# Changing an antibody Fv against a Fis family regulator

The target was a Fis family transcriptional regulator from Alteromonadales: MRKTDKKLDNNIRKILNEVCETALSQVEGFIWLTHQVSYDNFPETLYIMCAFEFNNDLDEAKRLKKDKLISDLICKKLAHINIKIKADKQVGFDTQQNCDSQNNGNWLQRLKLKR

The starting Fv, with VH and VL each numbered sequentially: VH: QVQLVESGGGVVQPGRSLRLSCAASGFTFSDYGDHWIRQSPGKGLEWVAIINYFNGYEYYADSVKGRFTISRDNSKNTLYLQMNSLRAEDTAVYYCAKDVGSNGDLRSSKFVWGQGTTVTVSS VL: DIQMTQSPSTLSTSVGDRVTITCRASQSIRKRLAWYQQKPGKAPKLLIYKASNLESGVPSRFSGSGSGTEFTLTISSLQPDDFATYYCQQNYIWYTFGQGTKLEIK

Predicted starting complex, target first:
Amino acid sequence: MRKTDKKLDNNIRKILNEVCETALSQVEGFIWLTHQVSYDNFPETLYIMCAFEFNNDLDEAKRLKKDKLISDLICKKLAHINIKIKADKQVGFDTQQNCDSQNNGNWLQRLKLKR
Amino acid sequence: QVQLVESGGGVVQPGRSLRLSCAASGFTFSDYGDHWIRQSPGKGLEWVAIINYFNGYEYYADSVKGRFTISRDNSKNTLYLQMNSLRAEDTAVYYCAKDVGSNGDLRSSKFVWGQGTTVTVSS
Amino acid sequence: DIQMTQSPSTLSTSVGDRVTITCRASQSIRKRLAWYQQKPGKAPKLLIYKASNLESGVPSRFSGSGSGTEFTLTISSLQPDDFATYYCQQNYIWYTFGQGTKLEIK
Repeated sequence: MRKTDKKLDNNIRKILNEVCETALSQVEGFIWLTHQVSYDNFPETLYIMCAFEFNNDLDEAKRLKKDKLISDLICKKLAHINIKIKADKQVGFDTQQNCDSQNNGNWLQRLKLKR
Repeated sequence: QVQLVESGGGVVQPGRSLRLSCAASGFTFSDYGDHWIRQSPGKGLEWVAIINYFNGYEYYADSVKGRFTISRDNSKNTLYLQMNSLRAEDTAVYYCAKDVGSNGDLRSSKFVWGQGTTVTVSS
Repeated sequence: DIQMTQSPSTLSTSVGDRVTITCRASQSIRKRLAWYQQKPGKAPKLLIYKASNLESGVPSRFSGSGSGTEFTLTISSLQPDDFATYYCQQNYIWYTFGQGTKLEIK
């Protein structure tokens, strides 16, 4: 990873940590988020995955538009550092319940399959 | 078979800095979550910081945010805690800990603990 | 930060007694609560995770219950090895520990 890519990645992590803390306090059942990126084709390769604990938690969050609250906050915060993403393609939602049942709890394996 | 050994504790004056180290054997840090937890007579157990093993996301307790930095060097199999602007209330035994629960579960409560290193902040 | 309040702070009791320790969270933590046992000079040992699940190797006399803001650790028949300090810990928004409950010989 190039030095400039490392600095950019650090800035993205800081922004997304703020989103994660907000979502933890405001969205029931949200547990964490992460990102994947290839800096060879940035920002189109930036993908943010938001994890909920149970499938019912995610279903309820979608019913209450809390998934949109999270994706809108991600887009807003990234725009402050001149990163524009398309939320419908670059923000995804998943559950620990499905990771446990389909990947034996292995998020690294599961995230490789989601792009 | 995982062992964790902390070092770098000592007695320092308020406002000074200290860097703690945690050496691991029997595994690589990149396989597990990494934590600093402290224990003091006055406040008991208190988590301090976490670094996510696979994506490097850092999280801090409010009491240390902006003053402490967690980091790791996977080539040395070592976890660090840089402690700046130390205060008397930072006096504690500092443990490093590895989350051995499951991949990606940042908040498993299943830890392997080190023996601890003592930090005393006093005039 | 989510505050965790344990009660009692100290409990004097006898071998064979049923012991109940409570933990209250300042806001809902759903079932994201763990119980630890700690003896002097030792690291904490996990007993219960996700409010009610017994960790492997922990005697069945230990049990946990609760959800939301109220949680209970129960020891059904106290053994000599159970005299220790007990901590609850939320892991819903990072980690917060309770102040501990010291279980002493009466």

Every structure and outcome here came from a computer prediction, not a lab measurement.

1. The first variant was VL Trp94→His, in CDR-L3, where the tryptophan rested against target Leu24. If this change were made, binding would probably improve, so it became the baseline. His94 lay against target Glu21 and hydrogen-bonded to it, while VH Lys65 lost its salt bridge to that glutamate. VH Tyr57 also gained contact with target Asn17. A smaller, polar ring seemed to suit this acidic spot.

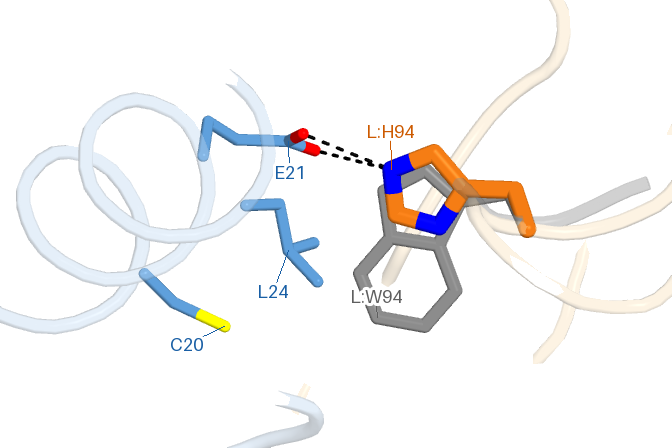
VL Trp94→His near target Cys20, Glu21 and Leu24, with the old side chain gray, the new one orange and target residues blue. Each close-up shows one of several predicted models, with close polar atoms joined by dashes; the text goes by what most predictions agree on, which may be fewer bonds.

2. Next came VH Glu58→Gln, VH Gly104→Lys and VL Ile93→Gln. Glu58's backbone bonded to target Asn17, Gly104 grazed target Gly105, and Ile93 leaned on target Leu24. By the model's reckoning, this variant was a weaker binder than the baseline, which stayed. Gln58 kept the backbone bond, Lys104 only brushed the target, and Gln93 still met Leu24, adding a bond to its backbone. VL Arg30 lost a salt bridge to target Glu53. The contacts did not clearly explain the decline.

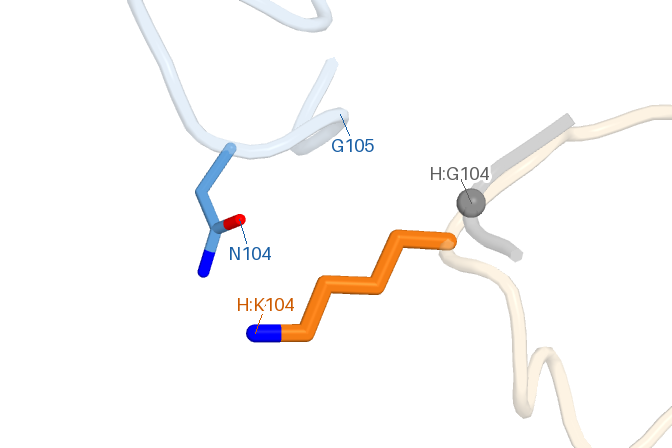
VH Gly104→Lys near target Asn104 and Gly105.

3. This variant combined VH Asn55→Arg and Tyr57→Phe in CDR-H2 with VH Arg107→Pro in CDR-H3. Asn55 bonded to target Arg13 and Thr34. Tyr57 lay among target Arg13, Leu16, Asn17, Leu33 and His35, hydrogen-bonding to the last, while Arg107 met target Ile31 and Glu53. Predicted binding worsened, and the changes were dropped. Arg55 merely skimmed Thr34, Phe57 kept only Asn17, and Pro107 made no lasting contact. Losing the tyrosine's hydroxyl or the arginine's charge could each have mattered.

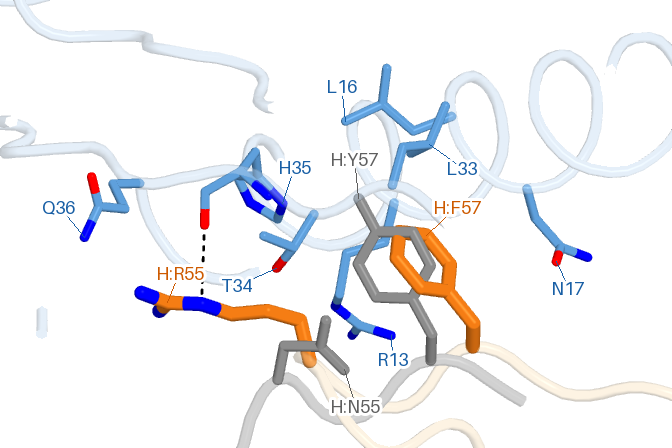
VH Tyr57→Phe and Asn55→Arg near target Arg13, Leu16, Asn17 and Leu33 through Gln36.

4. VH Gly104→Ala came with VL Arg32→Lys and VL His94→Tyr. The glycine grazed target Gly105, the arginine formed a salt bridge with target Glu53, and the histidine bonded to target Glu21. With these changes, binding would probably be badly compromised, so the baseline stood. The model could not place the Fv with confidence, leaving no reliable contacts to explain why.

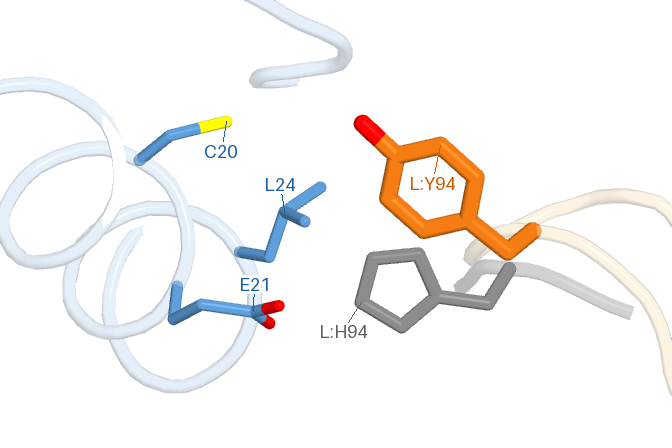
VL His94→Tyr, overlaid on the earlier design's pose, near target Cys20, Glu21 and Leu24.

5. VH Asn52→Arg and Asn55→Asp both sat in CDR-H2. Asn52 had no regular partner, while Asn55 bonded to target Thr34 and, through its backbone, to target Arg13. The model rated this variant a stronger binder, and it became the baseline. Arg52 reached the backbone of target Leu33, and Asp55 kept both bonds, although VL Arg30's bridge to target Glu53 was lost. Arginine's reach and an acid near Arg13 were both plausible advantages.

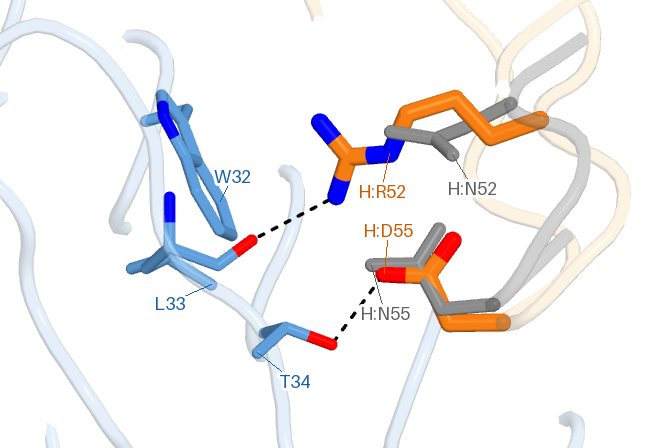
VH Asn55→Asp and Asn52→Arg beside target Trp32, Leu33 and Thr34.

6. VH Tyr57→Ala was paired with VH Arg107→Lys. Tyr57 spanned the target's Arg13 helix and Leu33 strand, and Arg107 touched target Ile31 and bridged to Glu53. Binding worsened in the prediction, so neither change was kept. Ala57 hardly reached Arg13 and Asn17, Lys107 only bonded to Ile31's backbone, and VH Asp55 lost its bond to Arg13. Gains elsewhere, including a bridge from VH Lys65 to target Glu21, apparently could not replace the ring's broad contact and the lost bonds.

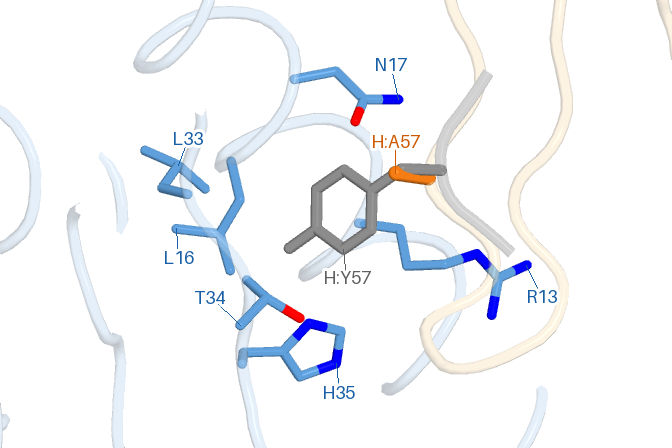
VH Tyr57→Ala near target Arg13, Leu16, Asn17, Leu33, Thr34 and His35.

7. VL Arg30→Lys changed a CDR-L1 residue that bridged to target Glu28 and Asp57 and touched target Phe54. If it were made, binding would probably be about the same, and the baseline kept its arginine. Lys30 preserved those interactions, and VL Tyr92 gained contact with target Glu53. Either long, positive side chain seemed to satisfy this acidic patch.

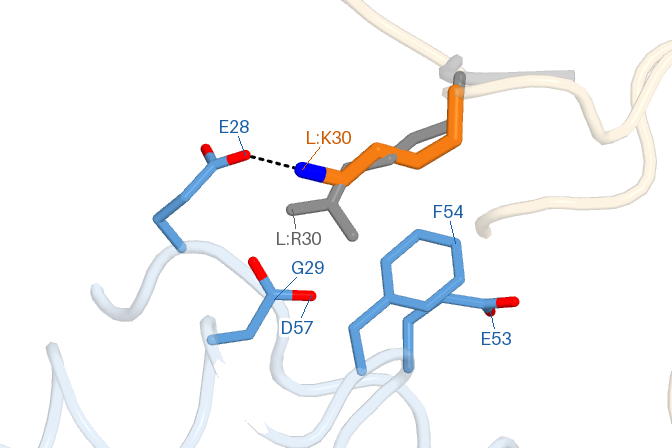
VL Arg30→Lys near target Glu28, Gly29, Glu53, Phe54 and Asp57.

8. VH Asp31→Ser, in CDR-H1, joined VH Phe54→Leu and Asp55→Ala. Asp31 touched target Leu108, Phe54 rested on target Leu108 and Leu111, and Asp55 bonded to target Arg13 and Thr34. The model judged this variant weaker than the baseline, and it was set aside. Ser31 scarcely met Leu108, while Leu54 kept both leucines and gained a backbone bond to Thr34. Ala55 traded its bonds for contact with target Trp32, and VH Arg52 let go of target Leu33. Despite new bonds from VH Gly56 and Tyr57, this rearranged network may have fitted the strand less well.

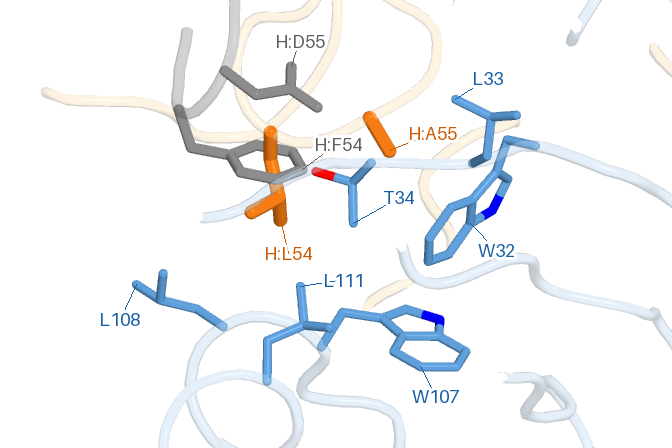
VH Phe54→Leu and Asp55→Ala near target Trp32, Leu33, Thr34, Trp107, Leu108 and Leu111.

9. VH Tyr53→Leu and Asp105→Gly came with VL Tyr92→Trp. Tyr53 had no steady partner, Asp105 brushed target Gln96 and Gly105, and Tyr92 only skirted target Glu28, Gly29, Ile31 and Glu53. Predicted binding improved, and all three entered the baseline. Trp92 settled against Gly29, Ile31 and Glu53, while the new VH residues made little or no contact. VH Arg52 also gained target Trp32, and VH Tyr59 gained target Glu21. The larger ring plausibly filled a gap, though it was never tested alone.

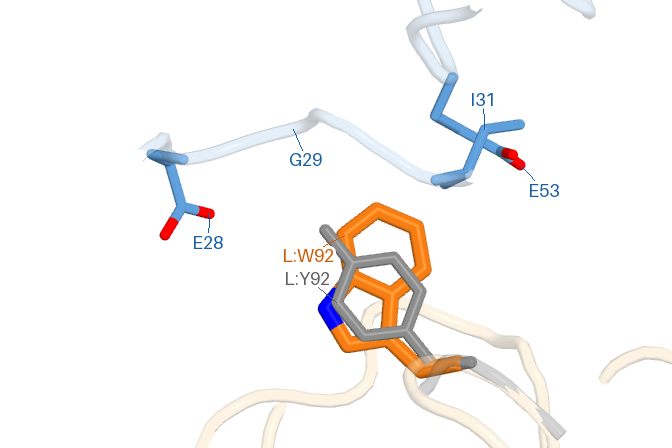
VL Tyr92→Trp near target Glu28, Gly29, Ile31 and Glu53.

10. VL Arg32→Ile and Ile93→Phe replaced the residues that bridged to target Glu53 and leaned on target Leu24, respectively. Binding would probably suffer greatly with this pair, so the baseline remained. Phe93 still met Leu24, but Ile32 found no stable partner. VH Tyr59 lost target Cys20 and Glu21, and VL Trp92 lost target Gly29. The missing charge was a likely cause.

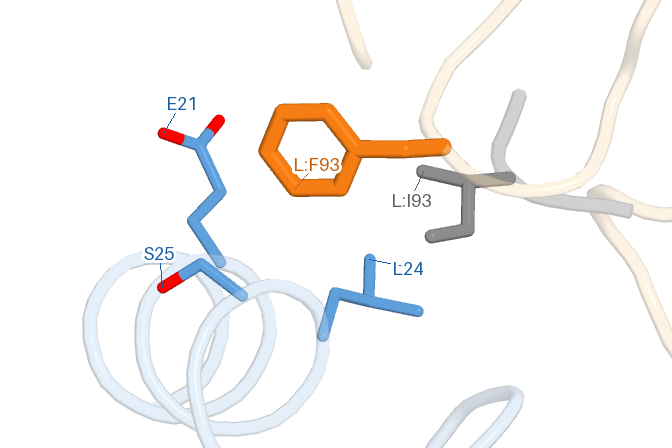
VL Ile93→Phe near target Glu21, Leu24 and Ser25.

11. VL Arg32→Met changed the same partner of target Glu53, this time alone. By the model's reckoning, it was a far weaker binder, and it was not kept. Met32 made no lasting contact, and VH Tyr59 and VL Trp92 lost the same contacts as in the previous variant. Methionine is long but uncharged, suggesting that arginine's salt bridge helped seat the wider interface.

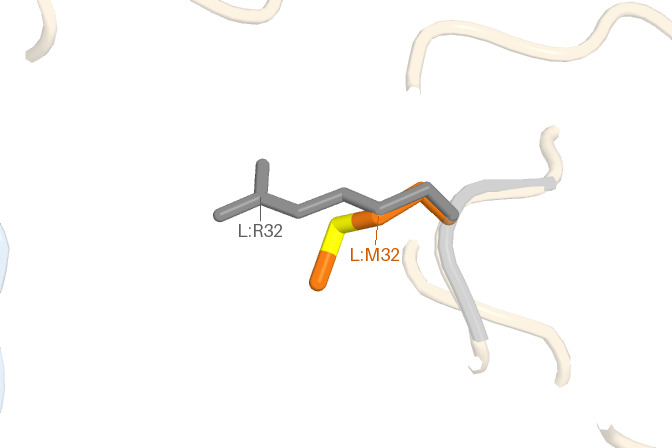
VL Arg32→Met, with the old binder overlaid on the new pose and no target residue close enough to draw.

12. VH Asp55→Asn restored the starting residue where aspartate bonded to target Arg13 and Thr34. Modelled binding worsened sharply, so Asp55 stayed. Asn55 kept both bonds and added one to target His35's backbone, but the pose shifted. VH Phe54 lost target Trp32, and VL Trp92 lost target Ile31. In this setting the negative charge seemed to matter, perhaps by holding the loop in position.

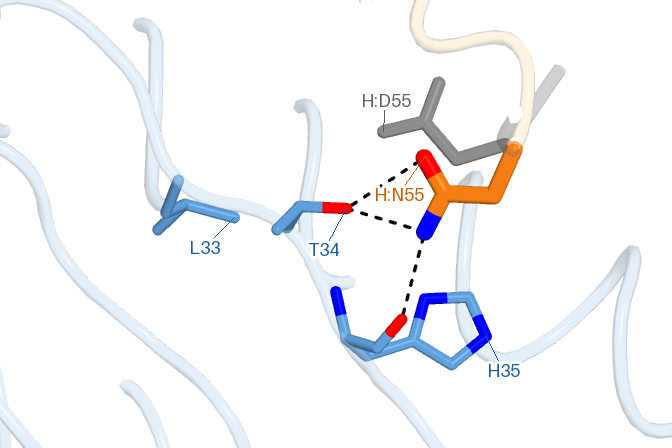
VH Asp55→Asn beside target Leu33, Thr34 and His35.

13. VH Tyr59→Arg was combined with VL Arg30→Leu and Arg32→Lys. Tyr59 bonded to target Asn17 and covered Cys20 and Glu21. Arg30 bridged to target Glu28 and Asp57, and Arg32 to target Glu53. Binding would probably be severely compromised, and the baseline was unchanged. Arg59 made only a salt bridge to Glu21, Leu30 disengaged, and Lys32 kept its bridge. VH Tyr57 lost target Leu33, and VL Trp92 lost Glu53. Removing the ring and the charge at VL 30 may both have hurt.

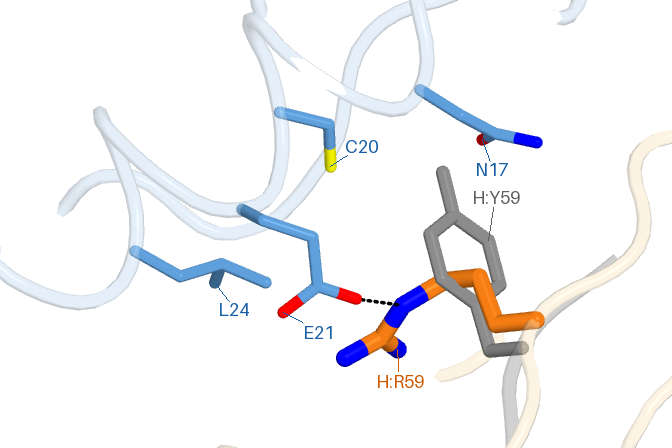
VH Tyr59→Arg near target Asn17, Cys20, Glu21 and Leu24.

14. VH Asp31→Tyr and Asp55→Asn came with VL Ile93→Leu. Asp31 touched target Leu108, Asp55 bonded to target Arg13 and Thr34, and Ile93 met target Leu24. The model rated this variant far weaker than the baseline, and it was dropped. Tyr31 and Leu93 kept those partners, with Leu93 adding target Glu21, while Asn55 bonded to Arg13 and target Leu33's backbone. The pose shifted, separating VH Arg52 from target Trp32 and VL Trp92 from target Gly29 and Ile31. Given variant 12, Asn55 was the likeliest cause.

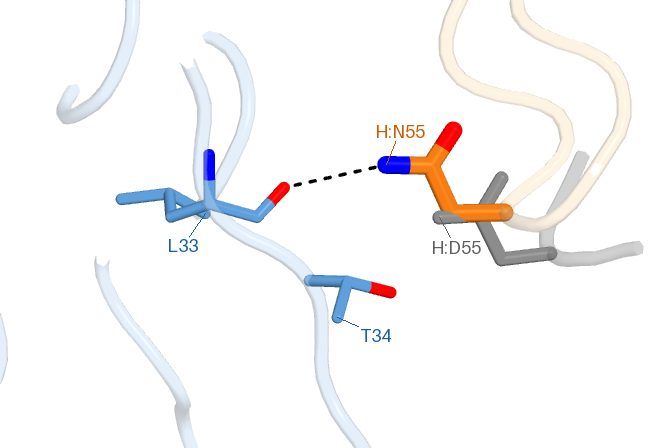
VH Asp55→Asn beside target Leu33 and Thr34.

The best design was variant 9, carrying VH Asn52→Arg, Tyr53→Leu, Asn55→Asp and Asp105→Gly with VL Tyr92→Trp and Trp94→His. It was predicted to bind far better than the start, with a confidently modelled interface: VH: QVQLVESGGGVVQPGRSLRLSCAASGFTFSDYGDHWIRQSPGKGLEWVAIIRLFDGYEYYADSVKGRFTISRDNSKNTLYLQMNSLRAEDTAVYYCAKDVGSNGGLRSSKFVWGQGTTVTVSS VL: DIQMTQSPSTLSTSVGDRVTITCRASQSIRKRLAWYQQKPGKAPKLLIYKASNLESGVPSRFSGSGSGTEFTLTISSLQPDDFATYYCQQNWIHYTFGQGTKLEIK

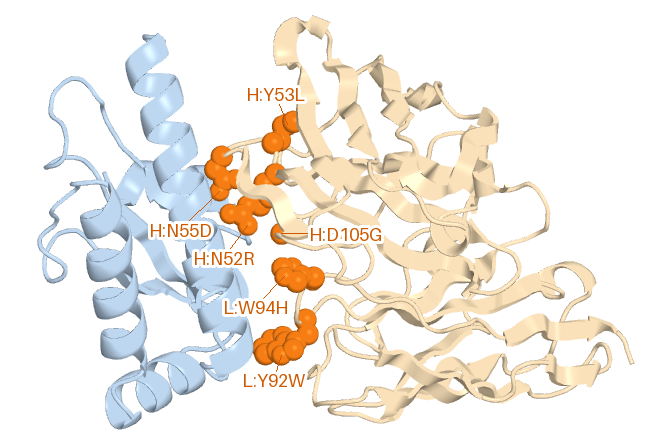
The final complex, with the target pale blue, the binder pale orange and side chains that differ from the start as orange spheres.

For this target, the predictions favored positive charges facing its acidic residues: arginine at VL 32 for Glu53, and arginine or lysine at VL 30 for Glu28 and Asp57. They also favored aspartate at VH 55 beside target Thr34, and histidine at VL 94 for target Glu21. Each of these preferences had support from a single change.

Evidence from combined changes favored tyrosines at VH 57 and 59 along the target's Asn17 helix, and tryptophan at VL 92 against target Gly29 and Ile31. It also supported arginines at VH 52 and 107, reaching the target's strand at Leu33 and Ile31. The predictions argued against uncharged residues at VL 32 or VH 55, and against giving up those tyrosines. An added hydrogen bond was no guarantee of better predicted binding, especially when the pose moved and contacts elsewhere were lost.